# An antibody Fv against the PAN1 EH domain

The binder covers a mostly helical surface on the EH domain of PAN1, an actin cytoskeleton-regulatory complex protein from Kluyveromyces lactis. Hydrophobic side chains from several helices meet there, bordered by lysines. All structures and binding effects here are computed estimates that await experimental confirmation.

Target sequence: DQAKFEKLFRSVVTPGSNTITGDQCRNILVKSGLQPHQLAKIWTLSDTNKAGVLLFPEFALAMYLVNSVLQGDSIPYELDSRTKAEVSSF

Starting Fv: VH: EVQLVQSGAEVKKPGSSVKVSCKASGGTFSNYAISWVRQAPGQGLEWMGGIFPFFRKANYAQKFQGRVTITADESTSTAYMELSSLRSEDTAVYYCAREILSDDDDGIVSWGQGTLVTVSS VL: NFMLTQPHSVSESPGKTVTISCTRSSGSISSRYVYWYQQRPGSAPTTVIYRGSNRPSGVPDRFSGSIDSSSNSASLTISGLKTEDEADYYCQSSDSSSFYLVFGGGTKLTVL

In silico complex, binder last:
């Protein structure tokens, strides 16, 4: 799973960049069929460094959250502190 | 370079179903959105729906909702489109097509060769 | 949720230039990239312009794409027309909030 996410990430980001922009990420996430307000909330949770772009661990979190919602889970109000620390430490 | 090869032509009766396959080679299958587009004789191109295999969820044009099922099999790198309750107006060439996923890019870059489906009584 | 309107047909002489328009009915033409496809009789479509103005390998530079925000339209321009350019041409765009592609109605180009 992580290897697949990393390959997708590298195929979408601007060559030479290690971040994915909101527009690049949205183009992937809309293909899930989730509503715009759900995707906006997932983006906000995933941007743990509040940088306005996502590093790979944050992108992987966004993809995880999308898949979780597609399986019937709700979007959490906030990330637990362990998850936030793990994503931010990469 | 991604190549898309579709299953052969089919002749069907009204009320039956057809399932068209689209085998992709080259690239990583789960990283490409696959669209299905049809073209009735003398008519233009009509988007039916698509799937991004990563999410395993298909999206459909409203006109075809309830009659079309689009799936993907990652292990064989093959996408499928099944159209049920066939009518004579469903006679068309059916294309699979691949999108590039880069920088707000949701256009078609590669097309399959097309599959003629003829619905006649 | 929107339509792309193309002229039904255009014609022009070899060596001349033709422009095929593609007008978007609602929302901005510049909000999403426009793609152009060529379809010769009996063949699958092929991409001739992607992301508004880029050409795939093997497409001659006499094919170009452009956007006109004031008329909310895109254009495919083919200069130095050749008889092999006779084909149907389709524009395509997408919805910005969902996985949904929209094609124009198609334009038959005749080179006489």

Binder residues carry H: for the heavy chain or L: for the light chain, and target residues have no prefix. Numbering is sequential along each chain and follows no antibody scheme. Each trial mutates the incumbent, the best design so far.

At the start, H:Phe52, H:Phe54 and H:Phe55 of CDR-H2 cover a patch that includes target Leu8, Ile28 and Met63. Target Lys31 forms a salt bridge with H:Glu99 and lies against H:Ala33, H:Phe52, H:Phe55, H:Leu101 and L:Phe99.

## CDR-H2 and the CDR3 loops around target Lys31

Trial 1. Consider H:Phe54→Ile/H:Asn59→Tyr/L:Phe99→Glu, which is predicted to worsen binding greatly. In the incumbent, H:Phe54 rests against Lys4, Phe5, Leu8 and Met63, H:Asn59 hydrogen-bonds to the Lys31 backbone, and L:Phe99 flanks that lysine. The mutant has no reliable placement on the target. Losing two aromatic rings may be the cause, but the mutations cannot be judged separately.

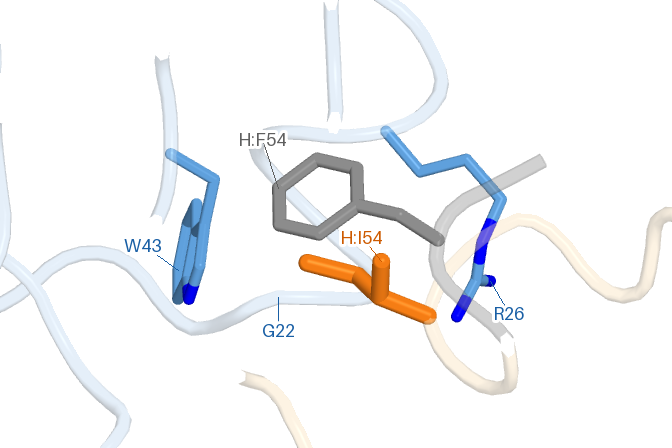
H:Phe54→Ile, with the old binder overlaid on the new pose, shows the old side chain in gray, the new in orange, and target Gly22, Arg26 and Trp43 in blue. These views use one predicted model apiece and draw its polar contacts as dashes; a bond that most other predictions lack is treated as absent in the text.

Trial 2. With H:Leu101→Ile/H:Asp104→Tyr, the modelled complex seems far more loosely bound. H:Leu101 originally leans on Lys31, while H:Asp104 only grazes Asp23, Gln24 and Asn27. The new pose is too uncertain to interpret. Branching closer to the backbone, or a bulky ring replacing a small acid, could disturb the shape of CDR-H3.

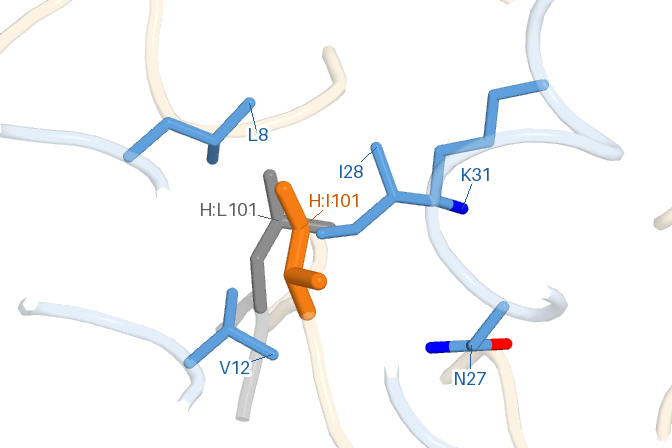
H:Leu101→Ile is shown with target Leu8, Val12, Asn27, Ile28 and Lys31.

Trial 3. When H:Phe52→Ile/H:Lys57→Leu/H:Leu101→Ala is applied, binding is expected to weaken sharply. H:Phe52 spans Leu8, Ile28 and Lys31 in the incumbent, whereas H:Lys57 is peripheral. No dependable pose emerges for the mutant. Shrinking both H:Phe52 and H:Leu101 plausibly removes nonpolar cover from Lys31.

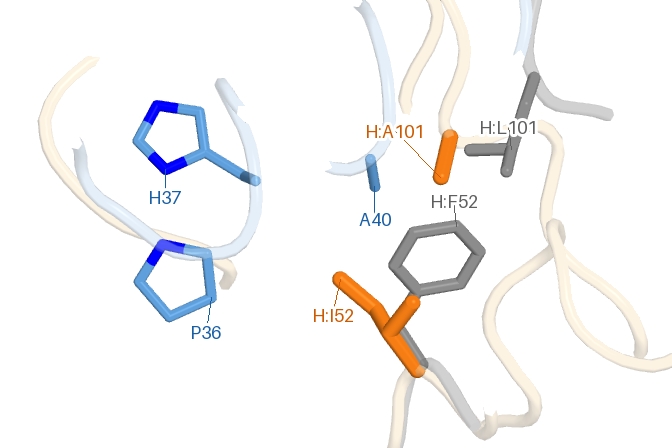
H:Phe52→Ile and H:Leu101→Ala appear with target Pro36, His37 and Ala40, the old binder superimposed on the new pose.

## The target's first helix and the Pro36 edge

Trial 4. Bottom line on H:Asn31→Ile: slightly improved predicted binding. The asparagine touches Leu8, and isoleucine keeps that contact while reaching Lys7. A nonpolar side chain probably suits the leucine and the hydrocarbon stem of the lysine. This design becomes the incumbent.

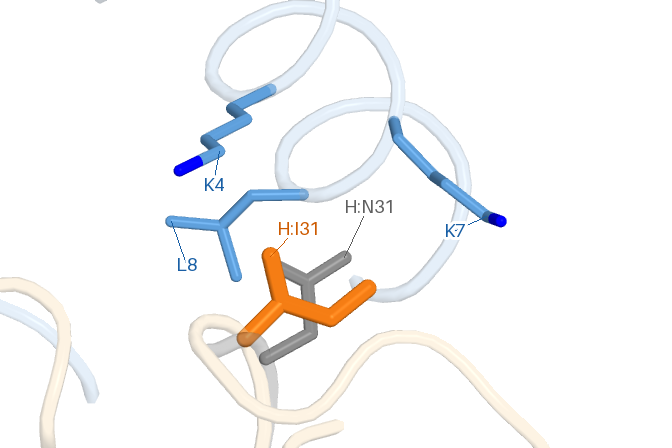
H:Asn31→Ile is drawn with target Lys4, Lys7 and Leu8.

Trial 5. With H:Ile31→Asn/H:Phe54→Trp/L:Ser97→Met, the binder likely ranks slightly above the incumbent in predicted affinity. The restored H:Asn31 gives up Lys7. H:Phe54 engages Phe5 and Met63 in the incumbent, and tryptophan extends this to Lys4 and Leu8. L:Met97 settles against Pro36, which serine only brushes.

Since the reversion undoes a small gain, the benefit presumably comes from the added nonpolar surface of tryptophan, methionine or both. All three mutations carry forward.

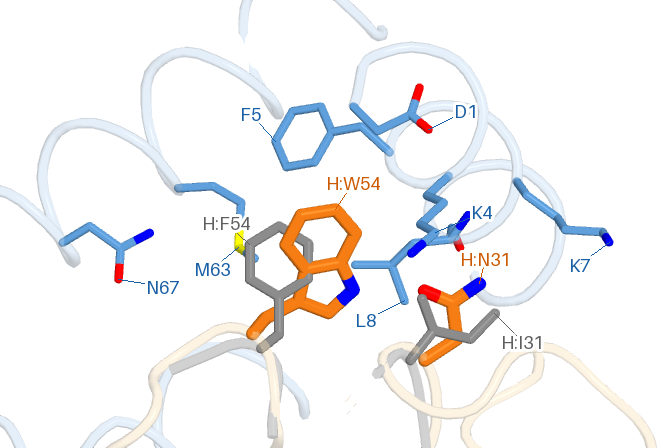
H:Phe54→Trp and H:Ile31→Asn are shown with target Asp1, Lys4, Phe5, Lys7, Leu8, Met63 and Asn67.

Trial 6. Consider H:Trp54→Phe/H:Glu99→Asp/L:Met97→Ser, which tends to worsen computed binding. Phenylalanine reaches the same target residues as tryptophan, but the shorter H:Asp99 loses the Lys31 salt bridge and L:Ser97 lets go of Pro36. Either loss could contribute, and new contacts from H:Asp104 to Asp23 and Gln24 evidently do not compensate. The incumbent stays.

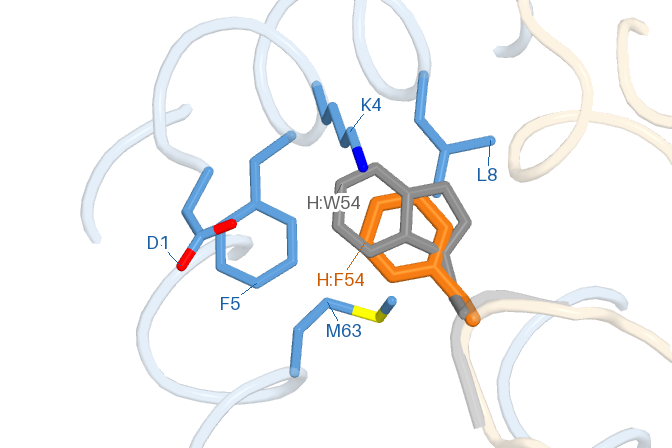
H:Trp54→Phe appears with target Asp1, Lys4, Phe5, Leu8 and Met63.

Trial 7. With L:Arg32→Ser/L:Ser98→Tyr, the modelled complex seems more tightly bound. In CDR-L1, L:Arg32 hydrogen-bonds to Asn27 but holds its positive charge close to target Arg26. Serine makes no lasting contact, so both the bond and the likely repulsion disappear. In CDR-L3, L:Ser98 only skims Val30, whereas tyrosine lies against Pro36.

Aromatic rings often pair well with proline, so charge relief and new packing are both reasonable explanations, though neither is isolated. The double mutant becomes the incumbent.

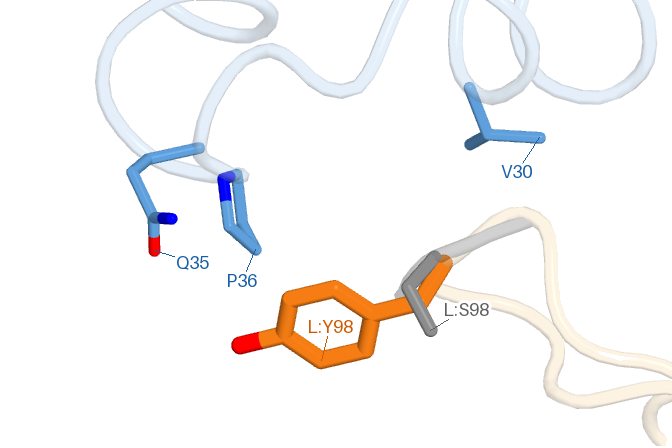
L:Ser98→Tyr is drawn with target Val30, Gln35 and Pro36.

Trial 8. When H:Trp54→Phe/L:Ser32→Tyr/L:Tyr98→Ser is applied, the predicted hold on the target weakens greatly. H:Phe54 keeps the tryptophan's partners and adds Leu8, L:Tyr32 finds no steady partner, and L:Ser98 loses Pro36.

Elsewhere, H:Asn31 trades its hydrogen bond to the Lys4 backbone for one to Ser11, and the L:Ser96 backbone releases Arg26. H:Thr28 picks up Lys7, and H:Asp103 bonds to the Thr14 backbone. The reduced light-chain contact may explain part of the decline.

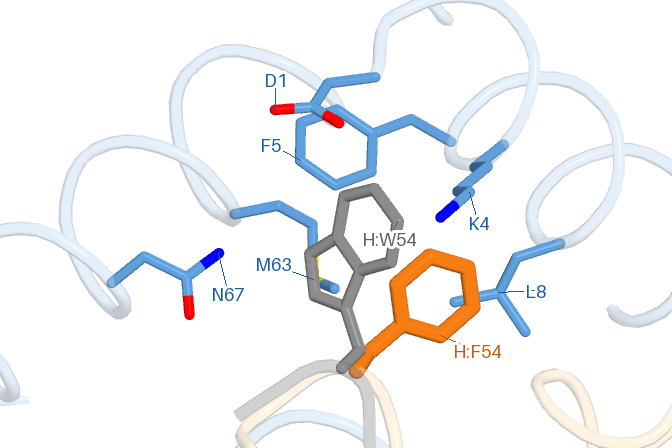
H:Trp54→Phe is shown among target Asp1, Lys4, Phe5, Leu8, Met63 and Asn67.

## CDR-H2 and CDR-H3 at the central patch

Trial 9. Bottom line on H:Phe52→Tyr/H:Glu99→Tyr/H:Asp103→Thr: much poorer predicted binding. Beforehand, H:Phe52 covers Leu8, Ile28 and Lys31, H:Glu99 pairs with Lys31, and H:Asp103 hardly reaches Ser11. The mutant cannot be placed with confidence. Removing the lysine's charge partner could be costly, as could pushing a hydroxyl into a nonpolar site.

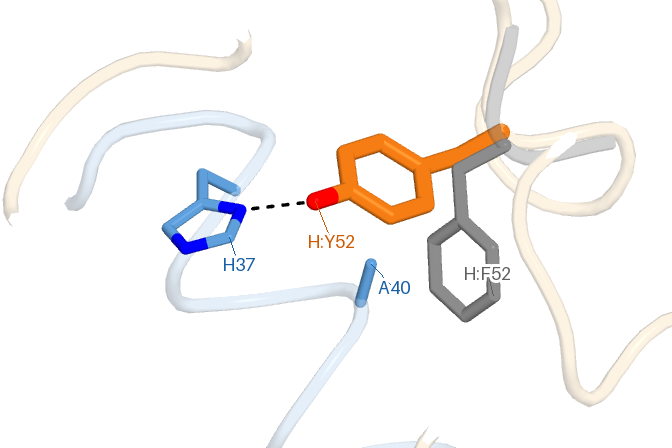
H:Phe52→Tyr appears with target His37 and Ala40, the old binder overlaid on the new pose.

Trial 10. With H:Trp54→Phe/H:Glu99→Asp/L:Tyr98→Ser, the binder likely ranks far below the incumbent in computed affinity. H:Phe54 retains Lys4, Phe5 and Met63, and this time H:Asp99 keeps the Lys31 salt bridge, so aspartate can reach it. L:Ser98 loses Pro36.

Nearby packing shifts: Ile28 passes from H:Phe52 to H:Leu101, H:Asn31 leaves Leu8, and CDR-H3 gains contacts with Lys7 and Ser11. Trials 8 and 10 both remove H:Trp54 and L:Tyr98, which suggests that at least one matters, although the contacts do not fully explain so large a drop.

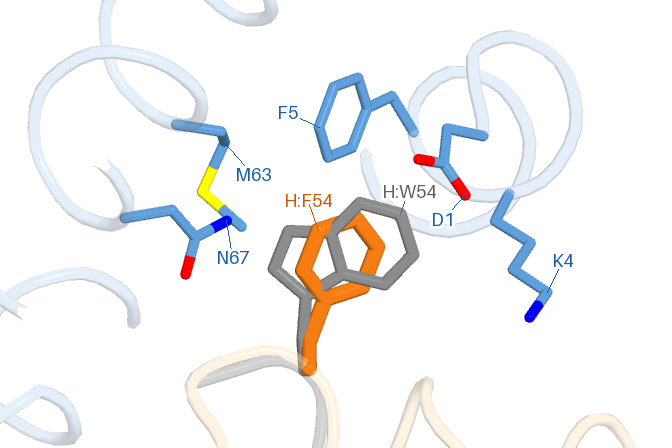
H:Trp54→Phe is drawn with target Asp1, Lys4, Phe5, Met63 and Asn67.

Trial 11. Consider H:Phe55→Asn, which is expected to worsen binding severely. The phenylalanine sits in a pocket lined by Leu29, Lys31, Ser32, Met63, Val66 and Leu70. With asparagine, no convincing pose remains. This single mutation isolates the position, and a small polar amide probably cannot replace a ring in such hydrophobic surroundings.

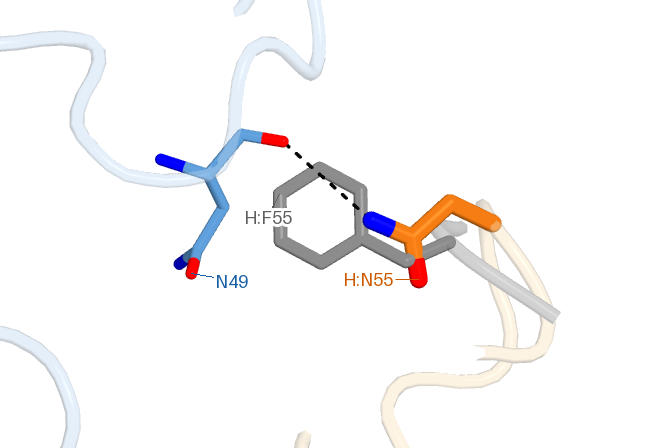
H:Phe55→Asn is shown with target Asn49, the old binder superimposed on the new pose.

Trial 12. With H:Lys57→Ile/H:Leu101→Pro, the complex seems far more loosely bound in the prediction. H:Lys57 has only glancing contact with Lys31, Ser32 and Leu70, while H:Leu101 presses against Lys31. The mutant's placement is uncertain. Proline could both remove that packing and constrain the CDR-H3 backbone. However, every replacement of H:Leu101 comes with another mutation, so its own importance remains an inference.

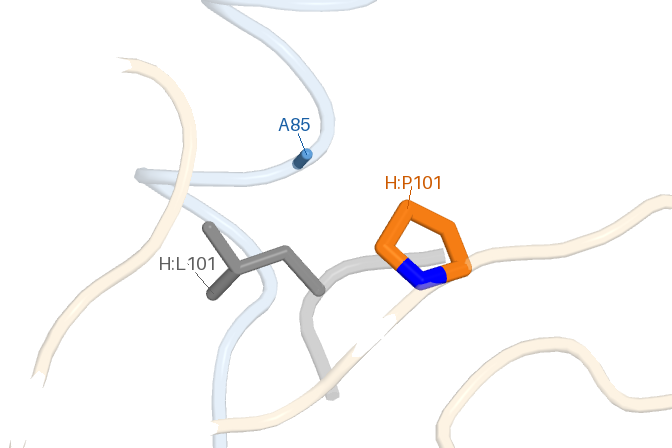
H:Leu101→Pro appears with target Ala85, the old binder aligned to the new pose.

Trial 13. When H:Phe55→Trp is applied, binding is predicted to weaken sharply. Tryptophan touches all of phenylalanine's partners, plus Ile28 and Asn67. Its neighbours shift, however: H:Phe52 loses Leu8 and Ile28, and H:Asn31 loses Leu8. New contacts form from H:Ser30 and H:Asn31 to Lys4, and from H:Asp103 to Arg10.

The larger ring seems to fit only by unseating adjacent hydrophobic packing. Together with trial 11, this suggests that the pocket selects for size as well as nonpolar character.

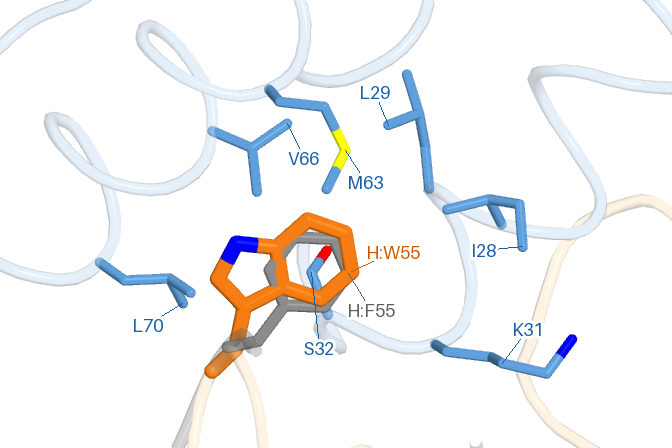
H:Phe55→Trp is drawn among target Ile28, Leu29, Lys31, Ser32, Met63, Val66 and Leu70.

## Target Lys4 and Lys31

Trial 14. Bottom line on H:Thr28→Glu: poorer computed binding. This CDR-H1 threonine rests against Lys4, and glutamate keeps the contact while adding a salt bridge. H:Trp54 gains Leu8 and H:Ser102 forms a backbone-to-backbone hydrogen bond with Ser11, but H:Asn31 loses its bond to the Lys4 backbone.

These contacts do not readily explain the result. Lys4 already pairs with framework H:Glu74, so a second acid may not repay the cost of shedding its water.

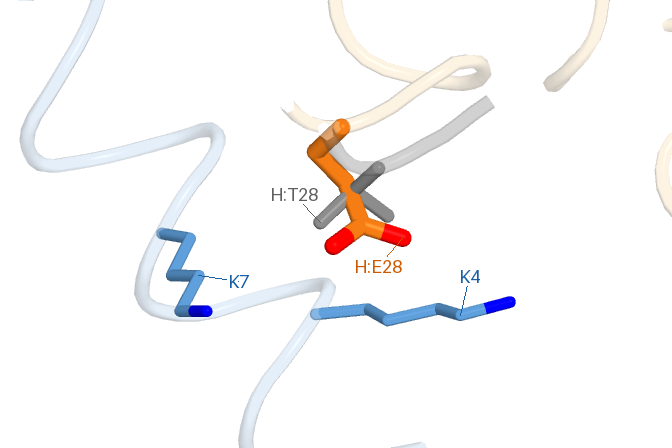
H:Thr28→Glu is shown with target Lys4 and Lys7.

Trial 15. With H:Phe55→Arg/H:Glu99→Tyr, the binder is expected to rank far below the incumbent. The pocket-filling ring and the Lys31 salt bridge both disappear, and the Fv adopts a different pose. There, H:Arg55 pairs with Glu86 and H:Tyr99 grazes Ala85 and Ser88. The new salt bridge appears to be a poor substitute for the original interface.

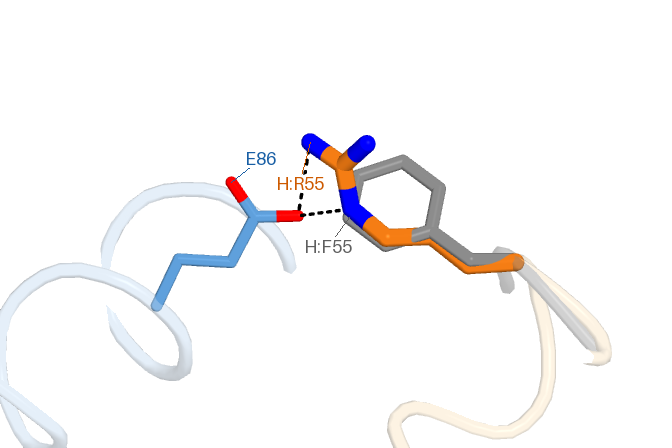
H:Phe55→Arg appears with target Glu86, the old binder overlaid on the new pose.

Trial 16. Consider L:Ser96→Phe/L:Phe99→Glu, which greatly worsens predicted binding. In the incumbent, the L:Ser96 backbone hydrogen-bonds to Arg26 and L:Phe99 flanks Lys31. The mutant yields no trustworthy pose. As in trial 1, glutamate may be unable to replace a ring beside the lysine's nonpolar stem, despite its complementary charge. Accompanying mutations cloud both cases.

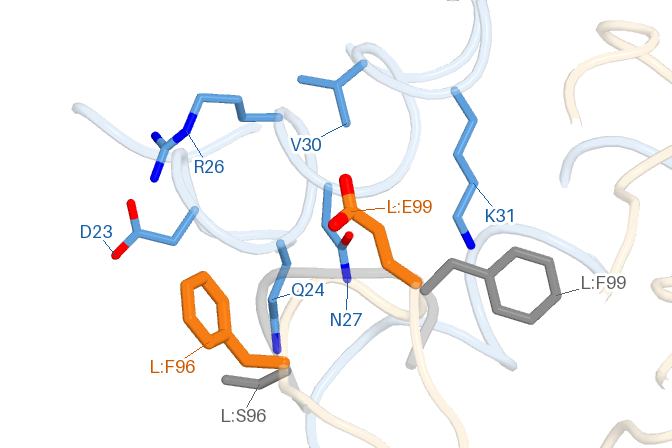
L:Ser96→Phe and L:Phe99→Glu are drawn with target Asp23, Gln24, Arg26, Asn27, Val30 and Lys31, the old binder superimposed on the new pose.

## The whole interface

The best design is the incumbent from trial 7, which differs from the start by H:Phe54→Trp/L:Arg32→Ser/L:Ser97→Met/L:Ser98→Tyr. It is predicted to bind far better than the starting Fv, with moderate confidence in the modelled interface.

Final Fv: VH: EVQLVQSGAEVKKPGSSVKVSCKASGGTFSNYAISWVRQAPGQGLEWMGGIFPWFRKANYAQKFQGRVTITADESTSTAYMELSSLRSEDTAVYYCAREILSDDDDGIVSWGQGTLVTVSS VL: NFMLTQPHSVSESPGKTVTISCTRSSGSISSSYVYWYQQRPGSAPTTVIYRGSNRPSGVPDRFSGSIDSSSNSASLTISGLKTEDEADYYCQSSDSMYFYLVFGGGTKLTVL

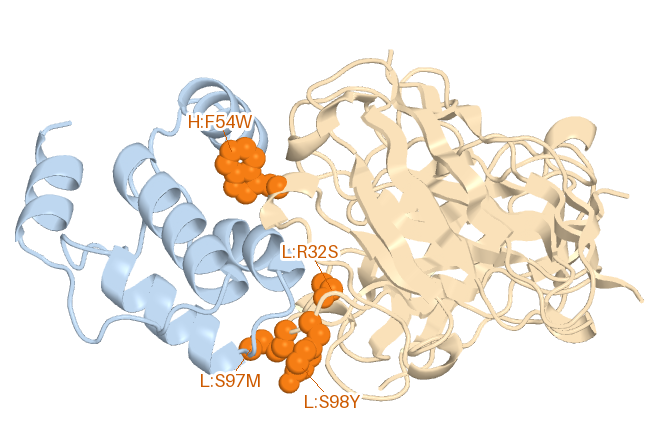
The final complex shows the target in pale blue and the binder in pale orange, with side chains that differ from the start as orange spheres.

The predictions favor an aromatic CDR-H2 over the target's hydrophobic patch. The clearest case is H:Phe55, in the pocket bounded by Leu29, Met63, Val66 and Leu70. Beside it, H:Phe52 covers Leu8 and Ile28, and H:Trp54 covers Phe5 and Met63, though tryptophan's advantage is never tested alone.

Around target Lys31, they favor an acid, H:Glu99, together with nonpolar cover from H:Leu101 and L:Phe99. At the light-chain edge, they favor L:Met97 and L:Tyr98 against Pro36, with a small neutral L:Ser32 replacing the positive charge near Arg26. These preferences rest on combined mutations.

The predictions argue against a polar or larger replacement for H:Phe55, against glutamate in place of H:Thr28, and against combinations that strip Lys31 of its charge partner or its hydrophobic neighbours.